# Reading a binder for high-potential iron-sulfur protein, one mutant at a time

The target is a high-potential iron-sulfur protein from Burkholderiales.

Target sequence: MPMPPITRRRIVQIMPLLGAGLAGAQTQSLLQESDDEAKAVAYHADAAKVDPKKHAQYAKGQTCANCGLYAPDGDKPSGGCGLFYGKDVLAKAWCNAWVKKTG

Starting binder, the first parent: QYKSEMLKAFEELVKNMSPGEAKFLKESFRIRLEAHSPSKLKILVKIMLKRIRENIGFSSRQEELAKKILRLVDEWERAENQ

Predicted starting complex, target first:
Amino acid sequence: MPMPPITRRRIVQIMPLLGAGLAGAQTQSLLQESDDEAKAVAYHADAAKVDPKKHAQYAKGQTCANCGLYAPDGDKPSGGCGLFYGKDVLAKAWCNAWVKKTG
Amino acid sequence: QYKSEMLKAFEELVKNMSPGEAKFLKESFRIRLEAHSPSKLKILVKIMLKRIRENIGFSSRQEELAKKILRLVDEWERAENQ
Repeated sequence: MPMPPITRRRIVQIMPLLGAGLAGAQTQSLLQESDDEAKAVAYHADAAKVDPKKHAQYAKGQTCANCGLYAPDGDKPSGGCGLFYGKDVLAKAWCNAWVKKTG
Repeated sequence: QYKSEMLKAFEELVKNMSPGEAKFLKESFRIRLEAHSPSKLKILVKIMLKRIRENIGFSSRQEELAKKILRLVDEWERAENQ
């Protein structure tokens, strides 16, 4: 018998289950303020906390929810963003790449 | 001009994605080309390309197109600063 089935099967079963669970975690995750790409555009998870003296391009009322590149996800508080493909952003957030919706 | 060459390269880069995703990304890129300075675009284009690369991977052709887009935005910035 080349392999004891219990030991090797348990290791293999644990690894695929953990991998499957981790692979499921590869669905669209939420952008975090601490992410390097979020910092690069001054992403704020709450637009109300943007300091207008530090961010001259910010105008009160600008959020991801009214950004031209926001893709809403029903009534959820987050959705897709054309800049951060593969991640969700908060609807109430803001970044310095905000663009007005056209038409 | 720089914008049209970058958009053409980007359109080819995303063309084999699903039609809905390709359309969304192309429109997002087009809007950004019109909305931002080349200095700002250098940052944004790097983010967009990195996000797409991490999600679908790039073929050798797509890497060539990404390098072309980055060179074009650098050239555009330099031309505007002279």

The structures here are computed, and so is every verdict on binding, which comes from a model's prediction of the interface and not from a measurement.

## F24->Y + L44->F

Were the binder to carry F24->Y + L44->F, how would it fare against the target relative to the parent? Binder F24, in helix 2, rests against target A71, C81 and G82. Binder L44, in helix 3, sits on target L83 and A97.

Result: Likely worse than the parent, by prediction. Y24 keeps A71 and G82 and gains a hydrogen bond to the backbone of G82, but loses C81. F44 trades L83 for V41. The bulkier ring at 44 may fit poorly beside L83, though the pair can't be separated. The parent stays as it is.

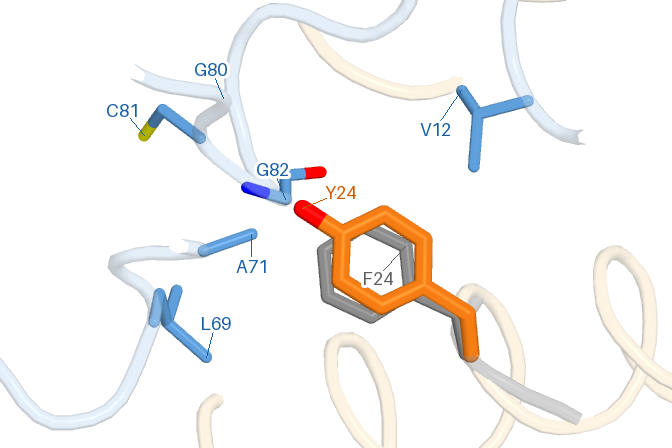
F24->Y near target L69, A71, C81 and G82, with the new side chain orange, the old one gray, the target's residues blue, and the old binder laid onto the new pose. Here and below, any dashes link polar atoms that lie close in one sampled model; some don't hold up in repeat predictions, and the text doesn't count them.

## E21->D + K40->M + N55->V

Label the E21->D + K40->M + N55->V mutant as gain, loss or neutral with respect to predicted binding. Binder E21 (helix 2) hydrogen-bonds to target Y85 and lies against it. K40 (helix 3) touches N96 and hydrogen-bonds to its backbone, and N55 (helix 3) does the same at Y85.

Result: Gain, as modelled. D21 keeps both the hydrogen bond and the contact with Y85. M40 gives up its hydrogen bond but reaches A97 as well as N96, and V55 still touches Y85 without its hydrogen bond. Nonpolar side chains probably suit these surfaces, though no single replacement can be credited. The parent now carries D21, M40 and V55.

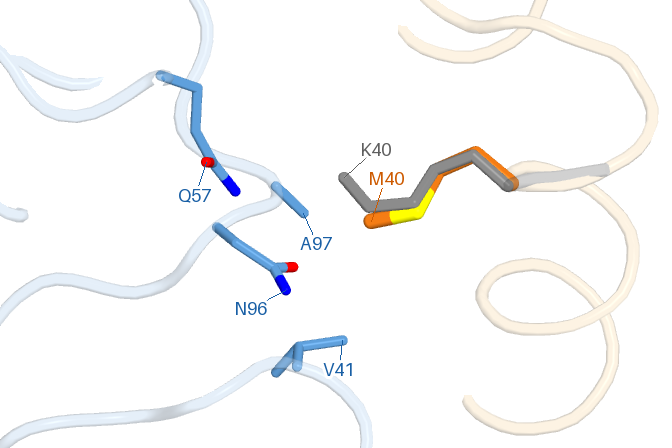
K40->M near target V41, Q57, N96 and A97.

## F24->L + L44->A

Would the F24->L + L44->A mutant be preferred over the parent for engaging the target? F24 now reaches target L69 as well as A71, C81 and G82; L44 still covers L83 and A97.

Result: No, the parent is predicted to bind better. L24 holds no lasting contact, and A44 only grazes L83. Both replacements are smaller, so lost nonpolar contact is the likely reason. The parent is unchanged.

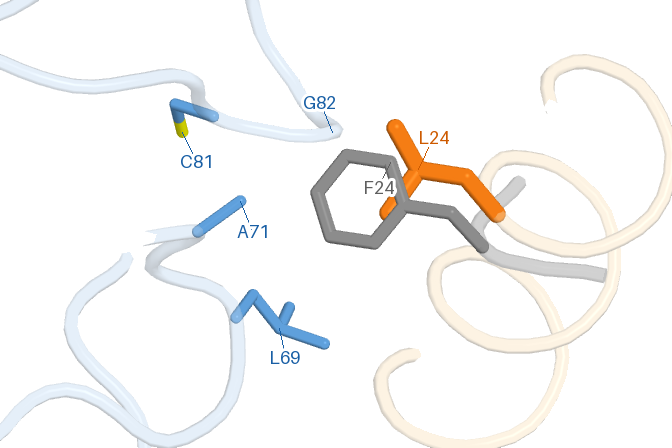
F24->L near target L69, A71, C81 and G82.

## L44->F + R53->L

Would swapping the parent for the L44->F + R53->L mutant improve the predicted hit? L44 lies against target L83 and A97, while binder R53, also in helix 3, has no steady partner on the target.

Result: No, a large setback in the prediction. F44 again moves from L83 to V41 while keeping A97. Nearby, M40 loses N96 and A97, and H36 shifts from A97 to V99. L53 touches nothing, as R53 did. The larger ring may disturb its neighbors, but the size of the drop isn't fully explained by contacts. The parent remains.

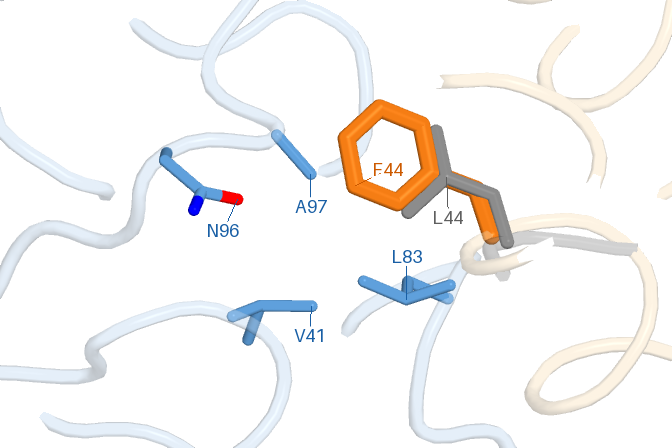
L44->F near target V41, L83, N96 and A97.

## L25->E + E54->R

Is the target expected to be held more firmly with L25->E + E54->R than with the parent? Binder L25, in helix 2, rests on target Y85. E54, in helix 3, makes no steady contact.

Result: No, far less firmly, according to the model. The whole pose shifts. E25 has no lasting contact, R54 just brushes E37, and both M17 and D21 lose Y85. A charged side chain is a poor substitute for a nonpolar one against an aromatic ring, which is a plausible cause. The parent is kept.

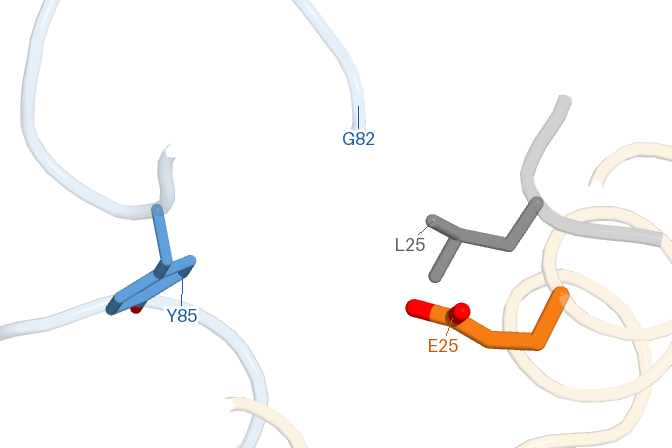
L25->E near target G82 and Y85.

## L44->I + I47->L + R51->Q

Does L44->I + I47->L + R51->Q make this binder stickier to the target in the model? All three positions are in helix 3. L44 covers target L83 and A97; I47 covers E37, L83 and F84. R51 forms a salt bridge with E37, hydrogen-bonds to the backbone of Y85, and touches F84, Y85 and K87, despite sharing K87's positive charge.

Result: No, much less sticky, by prediction. I44 keeps both of its partners. L47 loses F84 but gains A40. Q51 still touches E37, F84 and Y85, without the salt bridge or the hydrogen bond. Glutamine has no charge to pair with E37, a likely part of the loss. The parent stands.

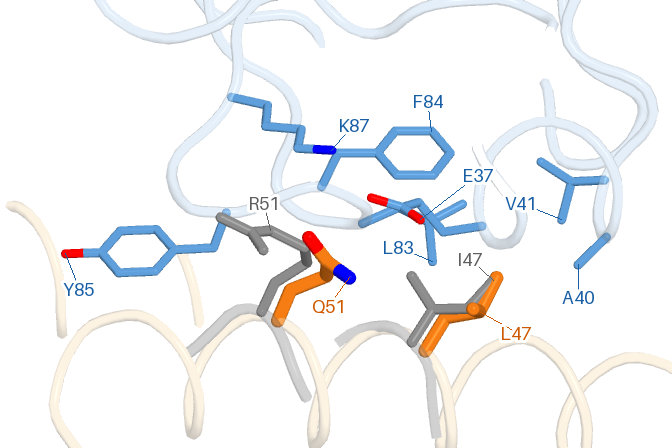
R51->Q and I47->L near target E37, A40, V41, L83, F84, Y85 and K87.

## I47->L + I52->V

Were the binder to carry I47->L + I52->V, how would it fare relative to the parent? I47 touches target E37, L83 and F84, and I52, further along helix 3, rests on Y85.

Result: Likely worse than the parent, the model suggests. L47 keeps only L83, and V52 barely reaches Y85. Valine is shorter than isoleucine, which may account for the weaker touch at 52. The parent doesn't change.

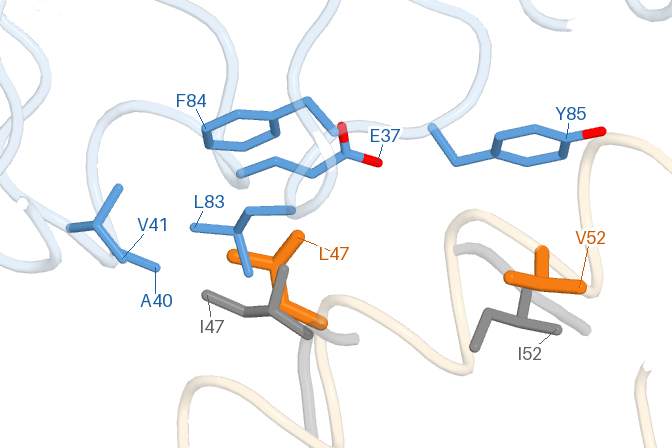
I47->L and I52->V near target E37, A40, V41, L83, F84 and Y85.

## K23->R + I56->V + V73->I

Label the K23->R + I56->V + V73->I mutant as gain, loss or neutral with respect to predicted binding. These binder residues, in helices 2, 3 and 4, have no steady contact with the target.

Result: Neutral, by prediction. The replacements make no steady contact either, and each resembles the residue it replaces, so little change is unsurprising. The parent carries on without them.

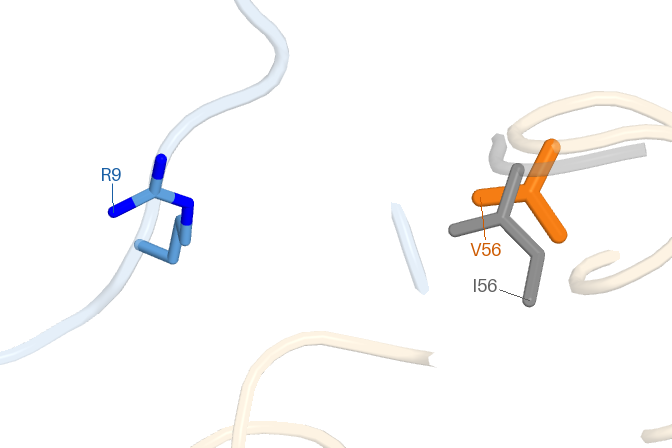
I56->V near target R9.

## I31->F + A35->P

Would the I31->F + A35->P mutant be preferred over the parent for engaging the target? Both positions are in helix 2: I31 sits on target L69, and A35 lightly touches V99.

Result: No, the parent is expected to bind better. F31 keeps L69 and adds G68, but P35 touches nothing steadily and the neighboring H36 loses A97. Proline tends to disrupt helices, which may outweigh the extra contact at 31. The parent is retained.

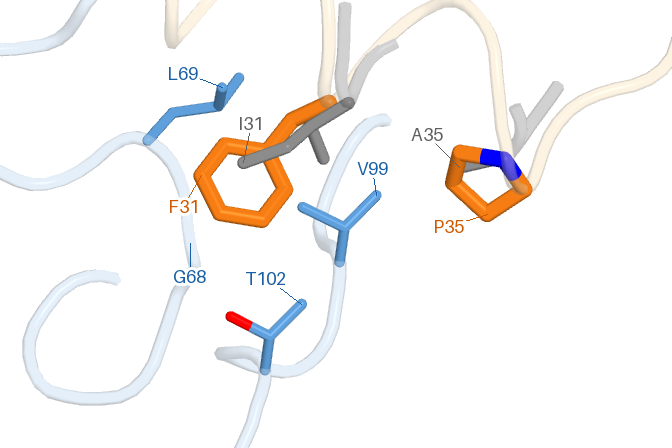
I31->F and A35->P near target G68, L69, V99 and T102.

## A35->F + L44->N

Would swapping the parent for the A35->F + L44->N mutant improve the predicted hit? A35 grazes target V99, and L44 covers L83 and A97.

Result: No, a setback in the model. F35 finds T102 instead of V99, while N44 keeps L83 but loses A97. A polar amide is probably a weaker match for these nonpolar neighbors, though F35 may also contribute. The parent holds.

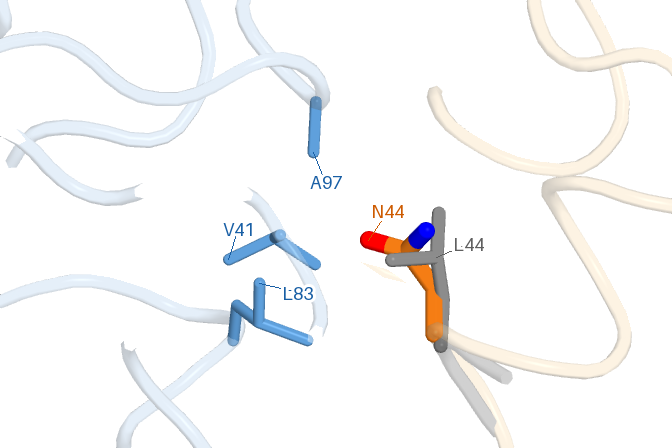
L44->N near target V41, L83 and A97.

## L44->R + E54->F + V55->A

Is the target expected to be held more firmly with L44->R + E54->F + V55->A than with the parent? L44 covers target L83 and A97, V55 touches Y85, and E54 has no steady partner.

Result: No, far less firmly, as computed. The model places this mutant too uncertainly for its new contacts to be read. A positive charge facing L83 and A97 is one likely problem, but the three replacements can't be told apart. The parent is untouched.

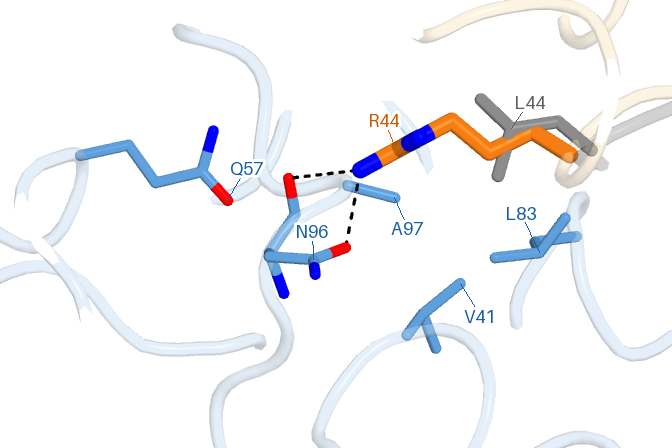
L44->R near target V41, Q57, L83, N96 and A97.

## D21->W + L44->F

Does D21->W + L44->F make this binder stickier to the target in the model? D21 hydrogen-bonds to target Y85 and lies against it; L44 covers L83 and A97.

Result: No, less sticky, by prediction. W21 still touches Y85 but without the hydrogen bond. F44 swaps L83 for V41, M40 loses N96 and A97, and F24 loses C81. The missing polar link to Y85 and the bulk at 44 may both matter. The parent remains in place.

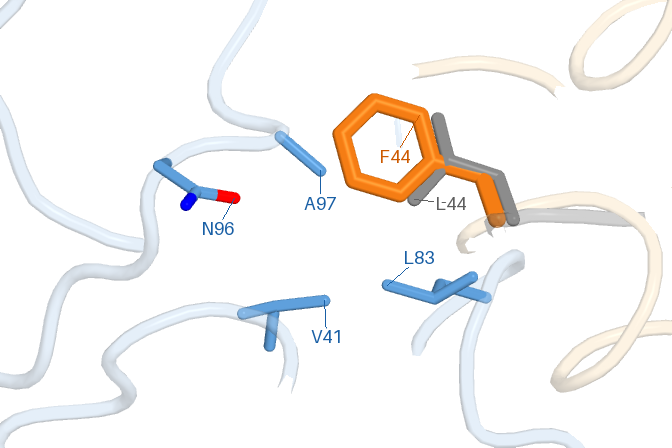
L44->F near target V41, L83, N96 and A97.

## F24->Q + I43->T

Were the binder to carry F24->Q + I43->T, how would it fare relative to the parent? F24 touches target L69, A71, C81 and G82. I43, in helix 3, just brushes A40 and V41.

Result: Likely on par with the parent, by prediction. Q24 has only a faint touch on A71, while T43 settles against A40. The contacts don't explain why so much lost at 24 costs so little. The parent is kept as it was.

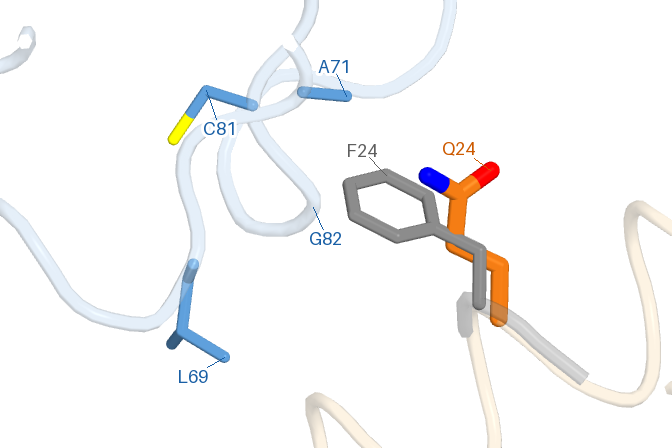
F24->Q near target L69, A71, C81 and G82.

## E54->K + K68->E

Label the E54->K + K68->E mutant as gain, loss or neutral with respect to predicted binding. E54 (helix 3) and K68 (helix 4) have no steady contact with the target.

Result: Neutral, as modelled. Both charges flip, yet neither new side chain finds a steady partner, which fits the flat outcome. The parent goes forward unaltered.

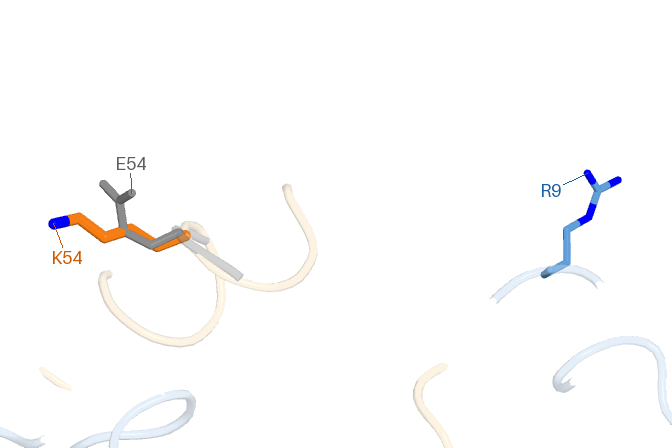
E54->K near target R9.

## R32->L + E77->D

Would the R32->L + E77->D mutant be preferred over the parent for engaging the target? R32, in helix 2, rests on target L69 and A97 and hydrogen-bonds to the backbone of A97. E77, in helix 4, touches nothing steadily.

Result: Yes, it is predicted to bind better. L32 keeps L69 alone. H36 now hydrogen-bonds to the backbone of A97 and A35 rests on V99, though M40 loses A97. A nonpolar side chain likely suits L69, while D77 remains without contact. The parent now carries L32 and D77 too.

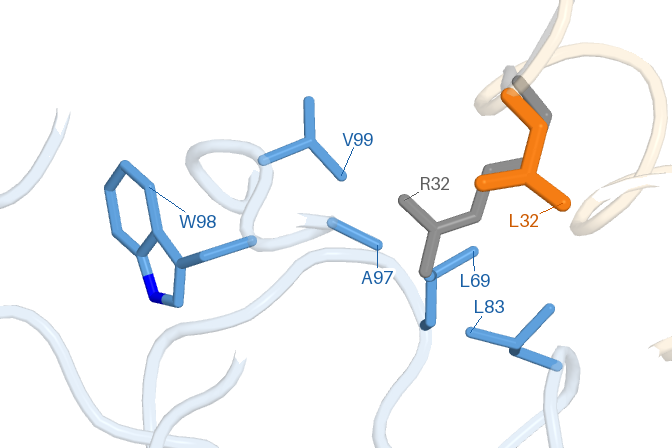
R32->L near target L69, L83, A97, W98 and V99.

## F24->N + I47->A + R51->I

Would swapping the parent for the F24->N + I47->A + R51->I mutant improve the predicted hit? F24 touches target A71, C81 and G82, and I47 covers E37, L83 and F84. R51 touches F84, Y85 and K87 and hydrogen-bonds to the backbone of Y85.

Result: No, a setback, the model predicts. N24 holds nothing steadily, A47 only skims V41, and I51 touches E37, F84 and Y85 without the hydrogen bond. L44 also moves from L83 to V41. Alanine's small size probably costs contact at 47. The parent persists.

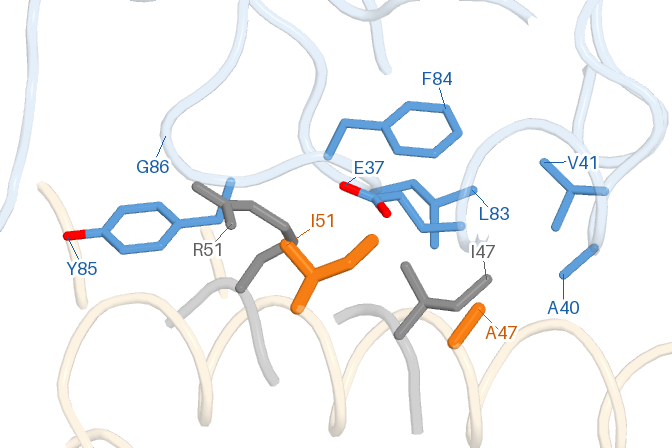
R51->I and I47->A near target E37, A40, V41, L83, F84, Y85 and G86.

## L44->V + K50->L + R51->I

Is the target expected to be held more firmly with L44->V + K50->L + R51->I than with the parent? L44 covers target L83 and A97, K50 (helix 3) forms a salt bridge with E37, and R51 keeps its hydrogen bond to the backbone of Y85.

Result: No, less firmly, by prediction. V44 loses A97, L50 has no steady contact, and I51 touches E37, F84 and Y85 without hydrogen bonding. Nonpolar residues can't replace the lost charge pairing with E37, a likely contributor. The parent is not replaced.

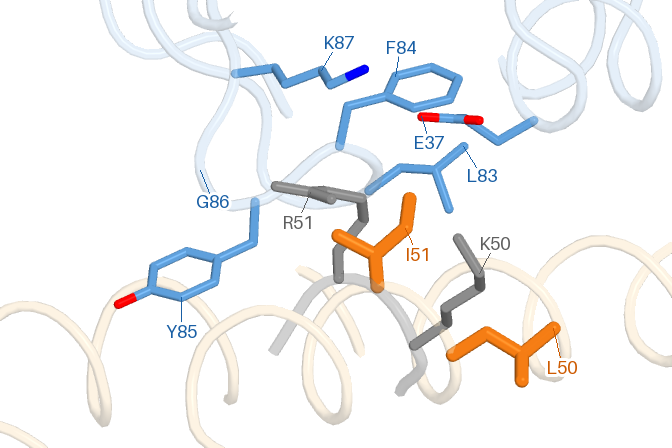
R51->I and K50->L near target E37, L83, F84, Y85, G86 and K87.

## F24->V + L32->F + R51->H

Does F24->V + L32->F + R51->H make this binder stickier to the target in the model? F24 touches target A71, C81 and G82, L32 rests on L69, and R51 hydrogen-bonds to the backbone of Y85 while touching F84, Y85 and K87.

Result: No, much less sticky, as computed. V24 has no steady contact. F32 gains L83, A97 and V99, and H51 touches E37, F84, Y85 and K87 but loses the hydrogen bond. That loss may matter, yet the contacts don't account for so large a drop. The parent is final.

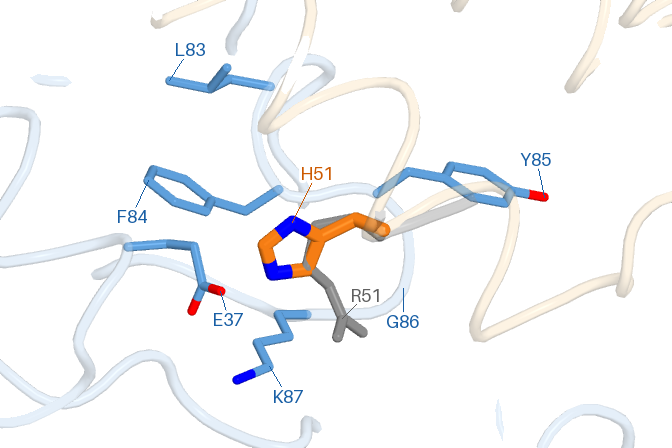
R51->H near target E37, L83, F84, Y85, G86 and K87.

## The final design

The best design carries E21->D + R32->L + K40->M + N55->V + E77->D and is predicted to bind far better than the starting binder.

Final binder: QYKSEMLKAFEELVKNMSPGDAKFLKESFRILLEAHSPSMLKILVKIMLKRIREVIGFSSRQEELAKKILRLVDEWDRAENQ

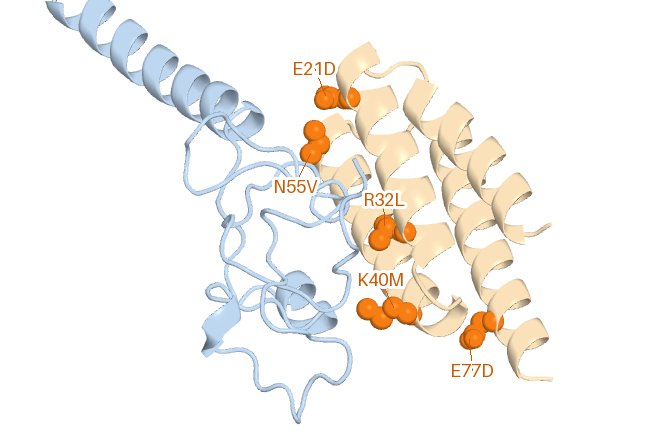
The whole final complex, with the target pale blue, the binder pale orange, and the side chains that differ from the start shown as orange spheres.

## What this target wants from a binder

The predictions favor a nonpolar face with a few well-placed polar links. Around target Y85, binder M17, L25, I52 and V55 supply nonpolar contact and D21 a hydrogen bond. Glutamate at 25 is best avoided: its mutant fell far, and the partner site, 54, tolerated a charge flip elsewhere.

At target L83 and A97, leucine at 44 is the safest choice. Phenylalanine, alanine, isoleucine, asparagine, arginine and valine all appeared in weaker mutants, though always with other replacements. Isoleucine at 47 likewise outlasted leucine and alanine.

Near target L69, I31 and L32 serve well, and leucine at 32 came with a gain. More contact isn't always better, as the mutants with phenylalanine at 31 or 32 show. Beside them, A35 meets V99 and H36 hydrogen-bonds to the backbone of A97; proline at 35 is a risk.

Target E37 favors a positive partner, here K50. R51 appears worth keeping for its hydrogen bond to the backbone of Y85, since glutamine, isoleucine and histidine all lost it in weaker mutants. Methionine at 40 suits the N96 region. F24 is less settled: four replacements came with losses, but glutamine came with none. Positions without target contact, such as 23, 56, 68 and 73, offer little to gain.